# Fitting a helical minibinder to 7,8-dihydroneopterin aldolase

How does a small protein grip a surface that mixes charged, polar and oily side chains? Charges need partners, hydrophobic groups need cover, and both must fit without crowding. That is the problem posed by this site on 7,8-dihydroneopterin aldolase from Eubacteriales.

Target sequence: MDSIIARGLTFKAFHGLHEQEREKGQDFKVDLEMFVDLTKAGQSDRLADTIDYARVFSLVEDLVTATRFDLIEALAENVAQSLLSVFPPLQAIEVTVFKPEAPVQGRFDYFAVKILRHRE

Starting binder, 67 residues: DDEERKRLKKELRNIKALIALIEKRLKEIENSSSSDKKERKEKIKRLKRLIKYLKDAMIELIKKLQQ

This is the structural model for those sequences.
Amino acid sequence: MDSIIARGLTFKAFHGLHEQEREKGQDFKVDLEMFVDLTKAGQSDRLADTIDYARVFSLVEDLVTATRFDLIEALAENVAQSLLSVFPPLQAIEVTVFKPEAPVQGRFDYFAVKILRHRE
Amino acid sequence: DDEERKRLKKELRNIKALIALIEKRLKEIENSSSSDKKERKEKIKRLKRLIKYLKDAMIELIKKLQQ
């Protein structure tokens, strides 16, 4: 299945269950893989036949920075459902949300959730 | 198909809930006494853009449900 890949969409936001997370914030990173048939766009060379990357970026930025969820699972779900709703040609989407400053004892780089959602 | 209509109705409910959440956040920022008026203006612009994207998608869902 063809896909469009967006990696490293990074925004300061305040998602988290704990008060320090909601007050201090951190840089959340979002990776997307958008499953869509690219044959027509590849043949036509027309923007209208693909998914507009600039619109994707703006929607994700606005959603991540304008909302606040307790769980990054919820953020990821809402990113997936919003993109599926706004872009009808999108057949499925894989969303990964990275949380570098999780409130967990120990040494780590980040925690992340990865979800895959298909258009129903 | 009844299953397709159920999925569309669920998606519509979810979009409406997200719009409401963003509109609440927008009102909170509009009522804030932030010292950085430029940053406040930019946040308002971003939230309004997001609401527009979601409302456009909601209109398309409503059209599908009317078919």

None of these binders has been made or assayed; all structures and binding effects are computed. Each trial mutates the incumbent, the best binder so far, and is compared with it.

## The binder's two helices

Trial 1. The starting binder has no reliable placement on the target. Suppose its second helix receives L50Y and Y53F. What happens to binding?

Result: It probably weakens, so the start remains the incumbent. The variant also lacks a dependable pose, leaving no contacts to explain the difference.

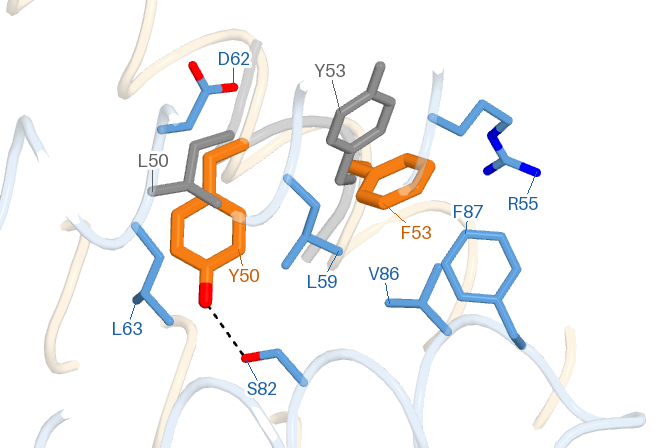
L50Y and Y53F with target L59, D62 and V86; in close-ups, old side chains are gray, new ones orange and target residues blue. Each close-up shows one of several predicted models, with close polar atoms joined by dashes; some don't hold up in repeat predictions, and the text doesn't count them.

Trial 2. K10R and N14R in the first helix, with E60Y in the second, change residues that have no established partners. Good idea or bad for binding?

Result: Good; predicted affinity rises, and this becomes the incumbent. A defined pose appears, with R10 and R14 forming salt bridges to target E120 and Y60 resting on target P88. Arginine suits a carboxylate and an aromatic ring suits proline, so either end may help.

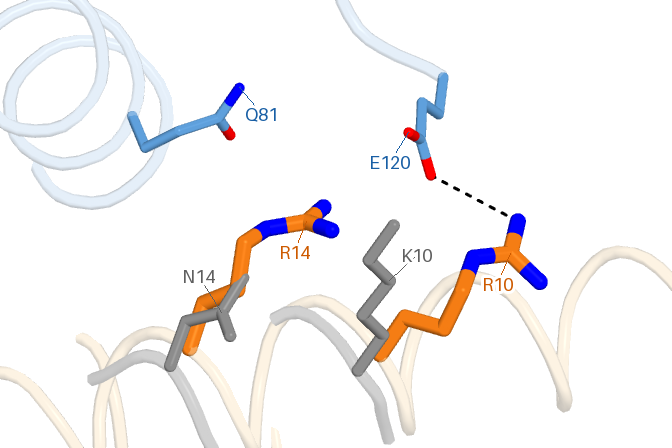
N14R and K10R with target Q81 and E120.

## From the target's tail across its helices

Trial 3. Binder E11 hydrogen-bonds to target S85, and binder A57 nestles against target S85 and V86. Do E11D and A57H give a firmer hold?

Result: No, the predicted hold is far weaker, and the pose becomes uncertain. Aspartate may fall short of the serine, while histidine may overfill alanine's space.

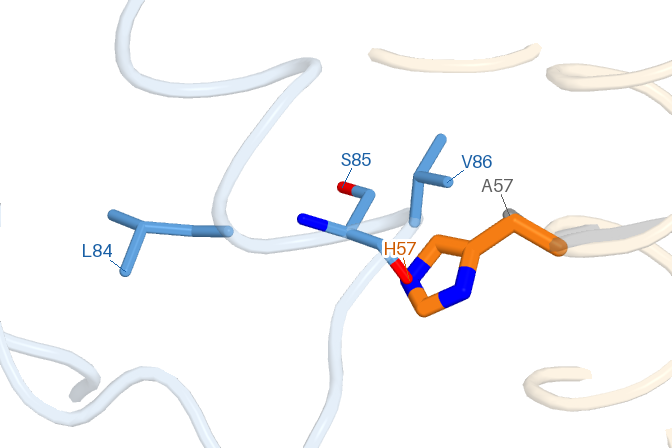
A57H, overlaid on the earlier pose, with target S85 and V86.

Trial 4. Binder R7 lies along target E120 and hydrogen-bonds to its backbone, E11 bonds to target S85, and Y53 touches target L59. Is R7Y with E11D and Y53E worth pursuing?

Result: No, it is predicted to bind worse, with no clear placement. Putting a charge beside leucine is one plausible cost among the three changes.

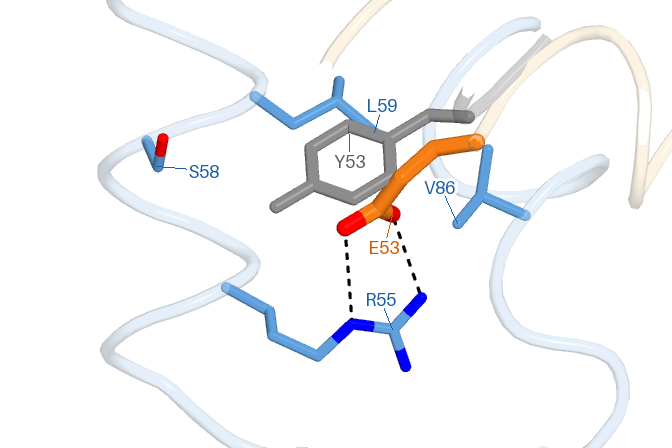
Y53E with target R55, L59 and V86.

Trial 5. Binder L18 contacts target L63, and binder L50 contacts target D62 and L63. Suppose L18H and L50Y replace them. How does binding respond?

Result: It likely weakens. The model no longer settles on a pose, perhaps because polar rings fit this leucine patch less well than aliphatic chains.

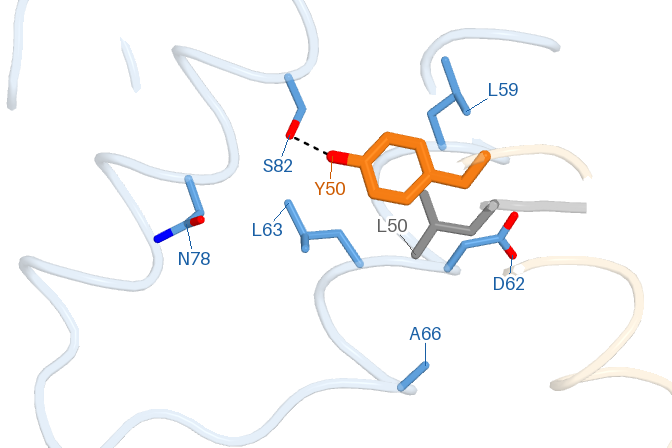
L50Y with target L59, D62 and L63.

Trial 6. In the binder's first helix, E11 bonds to target S85, R14 pairs with target E120, and L18 meets target L63. Are E11Y, R14Y and L18P a good idea?

Result: A bad one; predicted binding drops sharply and the placement is lost. The tyrosines cannot preserve the charges, and proline probably disrupts the helix.

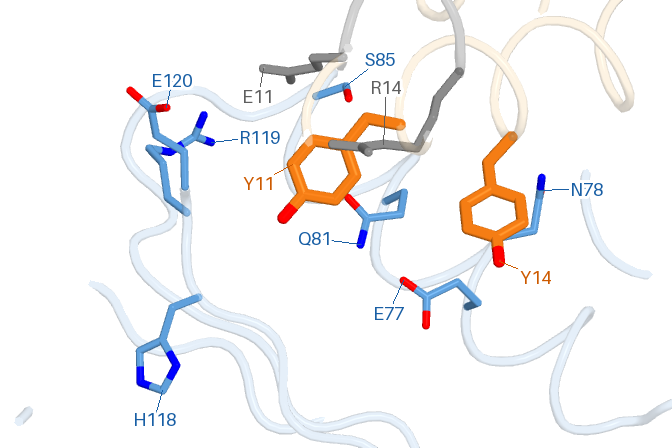
E11Y and R14Y with target Q81, S85 and E120.

Trial 7. Binder R10 and R49 form salt bridges with target E120 and D62, respectively. Is the target held more firmly after R10P and R49L?

Result: No, far less firmly in the model, which finds no trustworthy pose. Both acids lose a partner, and proline may also distort the first helix.

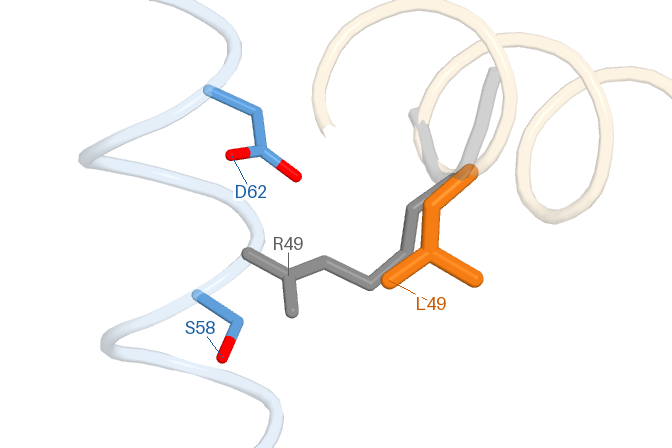
R49L, overlaid on the earlier pose, with target S58 and D62.

Trial 8. Binder R14 pairs with target E120, L21 leans on target T67 and F69, and R49 pairs with target D62. Does R14G with L21F and R49E merit pursuit?

Result: No, computed binding is much worse and the pose unresolved. Glycine removes a charge, glutamate likely repels D62, and phenylalanine may crowd the target's loop.

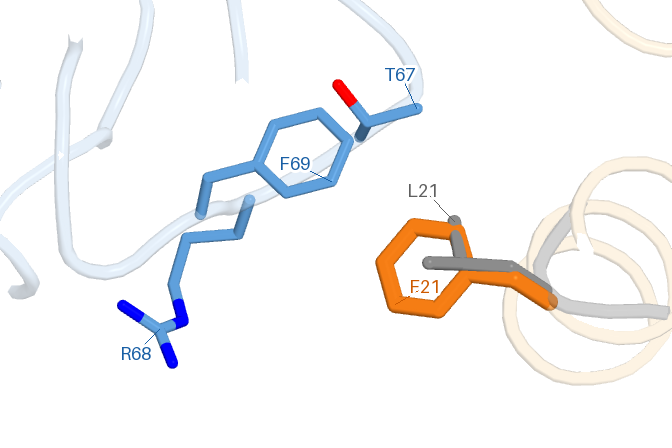
L21F, overlaid on the earlier pose, with target T67, R68 and F69.

Trial 9. Binder R7 hydrogen-bonds to the backbone of target E120, and binder E11 to target S85. What happens if R7N and E11H are introduced?

Result: Binding probably weakens, and no convincing placement survives. Both replacements can make hydrogen bonds, but may lack the reach or geometry for these ones.

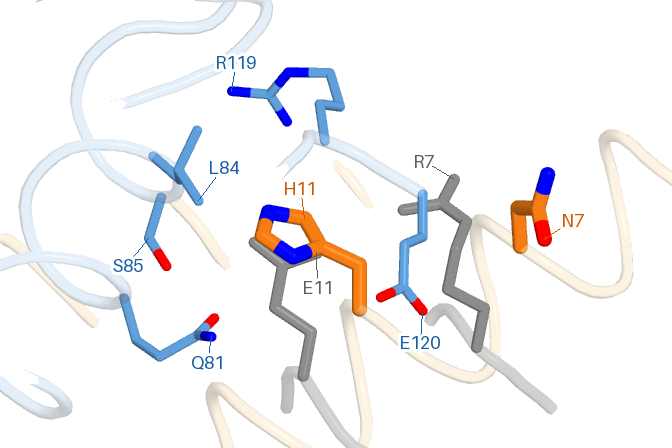
E11H and R7N with target S85, R119 and E120.

Trial 10. R10F and R49I replace the binder arginines paired with target E120 and D62. Good idea or bad?

Result: Bad; predicted affinity falls steeply, along with confidence in the pose. Trial 7's loss recurs without a proline, which suggests that at least one of these salt bridges matters.

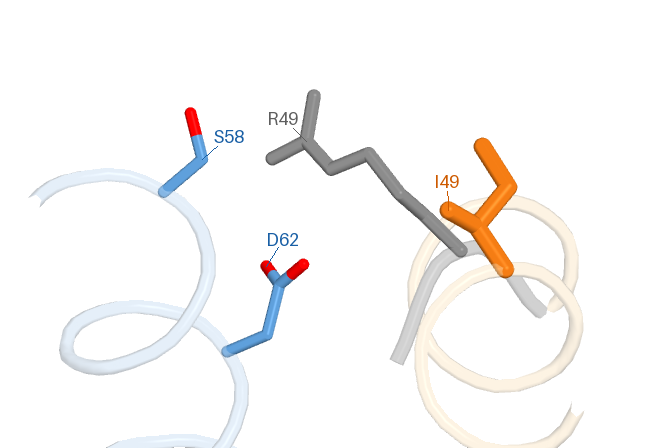
R49I with target S58 and D62.

Trial 11. Binder A57 sits against target S85 and V86, and binder Y60 against target P88. Do A57D and Y60F tighten the grip?

Result: No, the modelled grip is much looser, with no dependable pose. Phenylalanine keeps the ring, so a charge pressed against valine is the likelier problem, though neither mutation is tried alone.

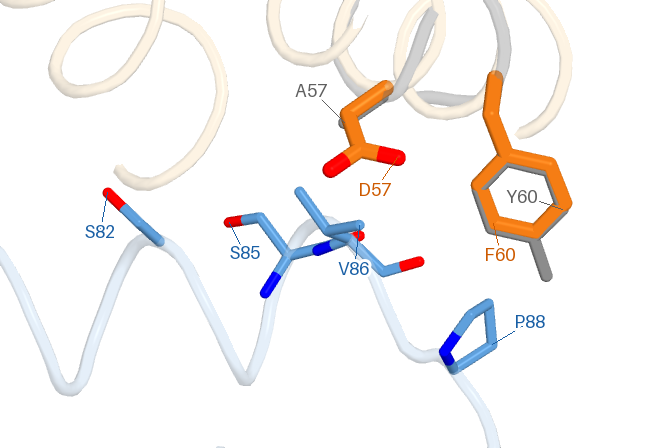
A57D and Y60F, overlaid on the earlier pose, with target S85, V86 and P88.

Trial 12. Binder R46 forms a salt bridge with target E61 and touches target D62, while binder L50 covers target D62 and L63. Are R46I and L50F worth pursuing?

Result: No, they are predicted to bind far worse, without a settled placement. Isoleucine offers the acids no polar partner, and a ring may be too bulky at 50.

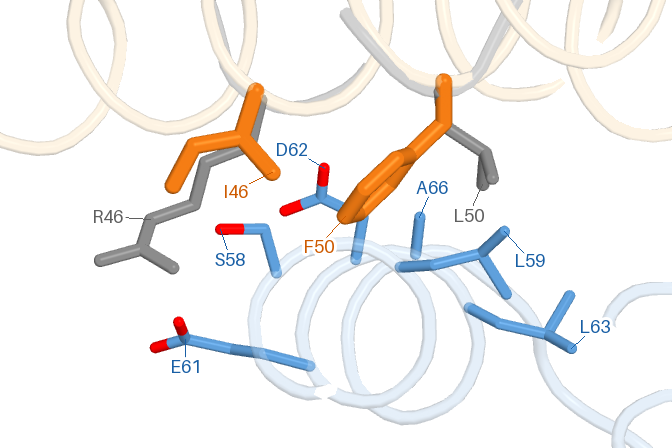
L50F and R46I, overlaid on the earlier pose, with target E61, D62 and L63.

Trial 13. Binder E11 bonds to target S85, R14 pairs with target E120, and A57 abuts target S85 and V86. Suppose E11N, R14S and A57F are made. What becomes of binding?

Result: It likely weakens greatly, and the pose is again uncertain. Basic, acidic and aromatic replacements of A57 all accompany large losses, hinting at a size limit, although other mutations come with each.

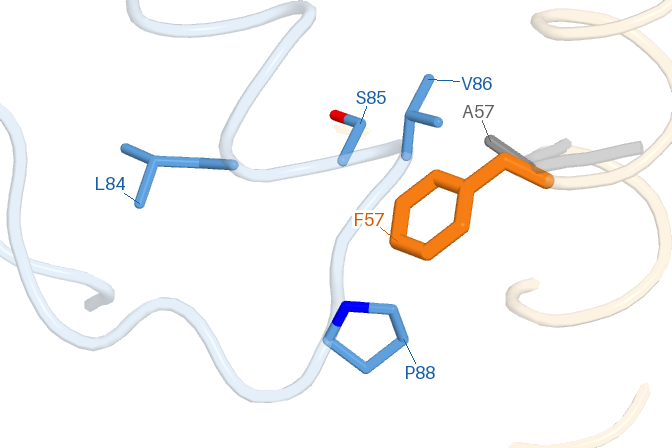
A57F, overlaid on the earlier pose, with target S85, V86 and P88.

## The D62 helix and the T67 loop

Trial 14. Binder L21 rests on target T67 and F69, while binder R46 pairs with target E61 and touches target D62. L21G with R46Q: good idea or bad?

Result: Good; predicted affinity rises greatly, making this the incumbent. G21 has no lasting contact, while Q46 hydrogen-bonds to target D62 and T65 and lies against D62 and A66. Binder L18, R25 and K43 gain contacts with target Q81, T67 and A66, respectively. Removing leucine may let the binder settle more closely, and glutamine's amide suits the polar groups nearby.

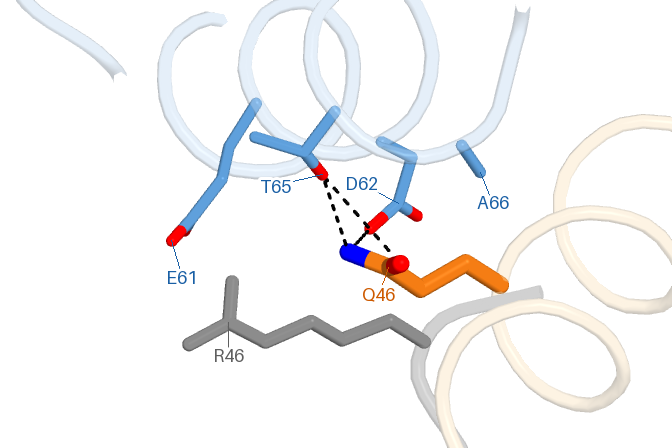
R46Q with target E61, D62, T65 and A66.

Trial 15. Binder I15 touches target S85, and binder L50 spans target L59, D62 and L63. Do I15T and L50I hold the target more firmly?

Result: Yes, the predicted hold is firmer, and this variant takes over as incumbent. T15 hydrogen-bonds to S85, I50 keeps leucine's partners, and binder Y53 gains contact with target V86. Matching hydroxyl to hydroxyl plausibly helps, but isoleucine's shape could also contribute.

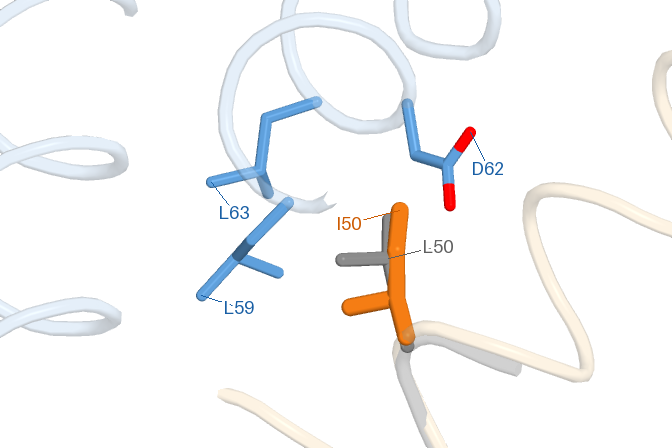
L50I with target L59, D62 and L63.

## The edges of the interface

Trial 16. Binder E11 now forms a salt bridge with target R119. Binder K43 grazes target F14, T65 and A66, and L54 brushes target S82, S85 and V86. Is E11W with K43M and L54T worth pursuing?

Result: No, computed binding is far worse and the placement unreliable. Losing the salt bridge is a likely cost, and threonine may also weaken the binder's helix.

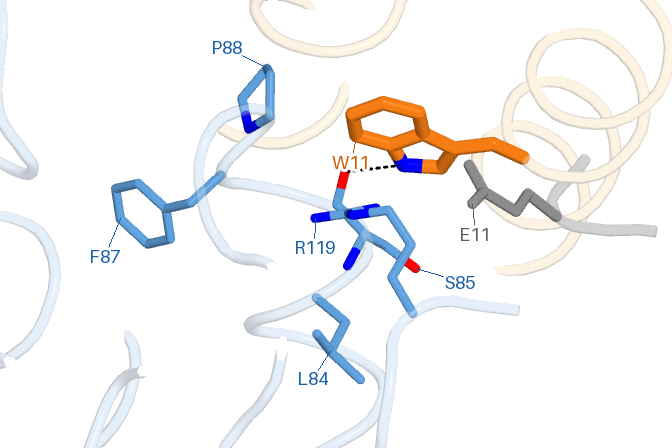
E11W with target S85, P88 and R119.

Trial 17. Binder R7 touches target E120 but sits near the like-charged target R119. Binder Q46 bonds to target D62 and T65. Suppose R7Q and Q46R are introduced. What happens to binding?

Result: Probably little change, so the incumbent stays. Q7 still touches E120, while R46 forms salt bridges with target E61 and D62 and bonds to T65. Either long polar residue seems to serve at 46. Unless these mutations offset each other, that points to L21G as the main source of trial 14's gain.

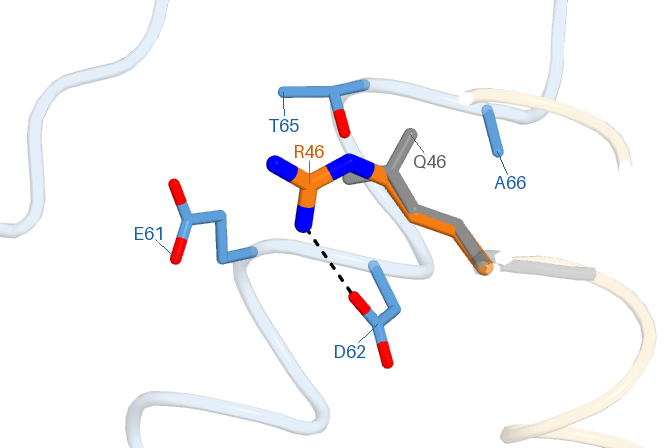
Q46R with target E61, D62, T65 and A66.

Trial 18. Binder R7 lies between target R119 and E120, and binder G21 has no persistent partner. Are R7Q and G21F good for binding?

Result: No, predicted affinity drops. Q7 hydrogen-bonds to the backbone of E120 and F21 reaches target F69, but binder R25 loses target T67. Since R7Q also appears in the neutral trial 17, bulk at 21 is the likelier cause.

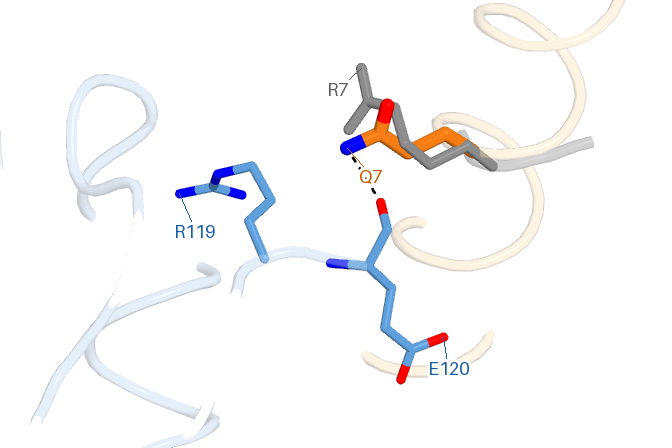
R7Q with target R119 and E120.

Trial 19. Binder L47 contacts target A66, and binder Y60 lies on target P88. Do L47F and Y60L give a firmer hold?

Result: No, the modelled hold is far weaker, and the incumbent stands. F47 touches target A66 and T67, while L60 only skims P88. Binder R25 loses T67 and trades its backbone hydrogen bond from target A66 to R68, and binder Y53 gains target R55. Phenylalanine may displace R25, while leucine likely covers proline less well than a ring.

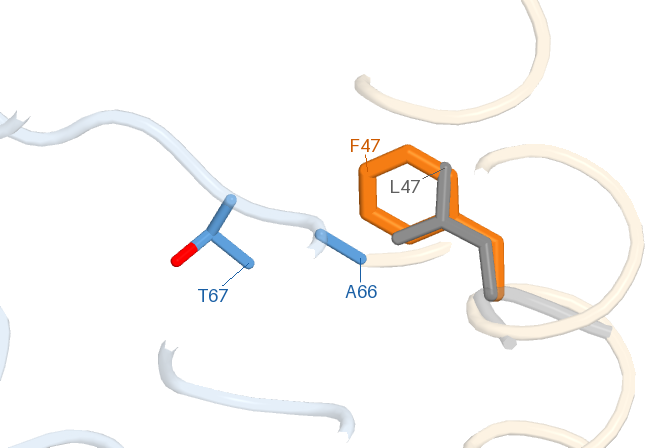
L47F with target A66 and T67.

## The whole interface

The best design comes from trial 15 and carries K10R, N14R, I15T, L21G, R46Q, L50I and E60Y. It has a confidently modelled interface and is predicted to bind far better than the start.

Final binder: DDEERKRLKRELRRTKALIAGIEKRLKEIENSSSSDKKERKEKIKQLKRIIKYLKDAMIYLIKKLQQ

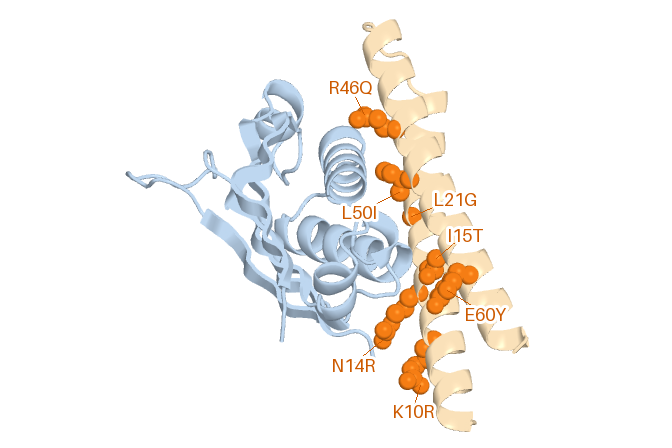
The final complex, with the target pale blue, the binder pale orange and side chains that differ from the start as orange spheres.

What does this target want? Every trial combines mutations, so single-position preferences remain inferences. The predictions favor matched charges: binder arginines at 10 and 14 for target E120, glutamate at 11 for target R119, and arginine at 49 for target D62. Binder position 46 takes glutamine or arginine to engage target D62 and T65, and threonine at 15 suits target S85.

For packing, they favor binder isoleucine at 50 over target L59 and L63, leucines at 18 and 47 against target Q81 and A66, and tyrosines at 53 and 60 against target V86 and P88. Glycine at 21 appears to leave room for binder R25 to meet target A66 and T67.

The predictions argue against removing the salt bridges, placing proline within the first helix, enlarging binder A57, and putting aromatic bulk at binder positions 21, 47 or 50.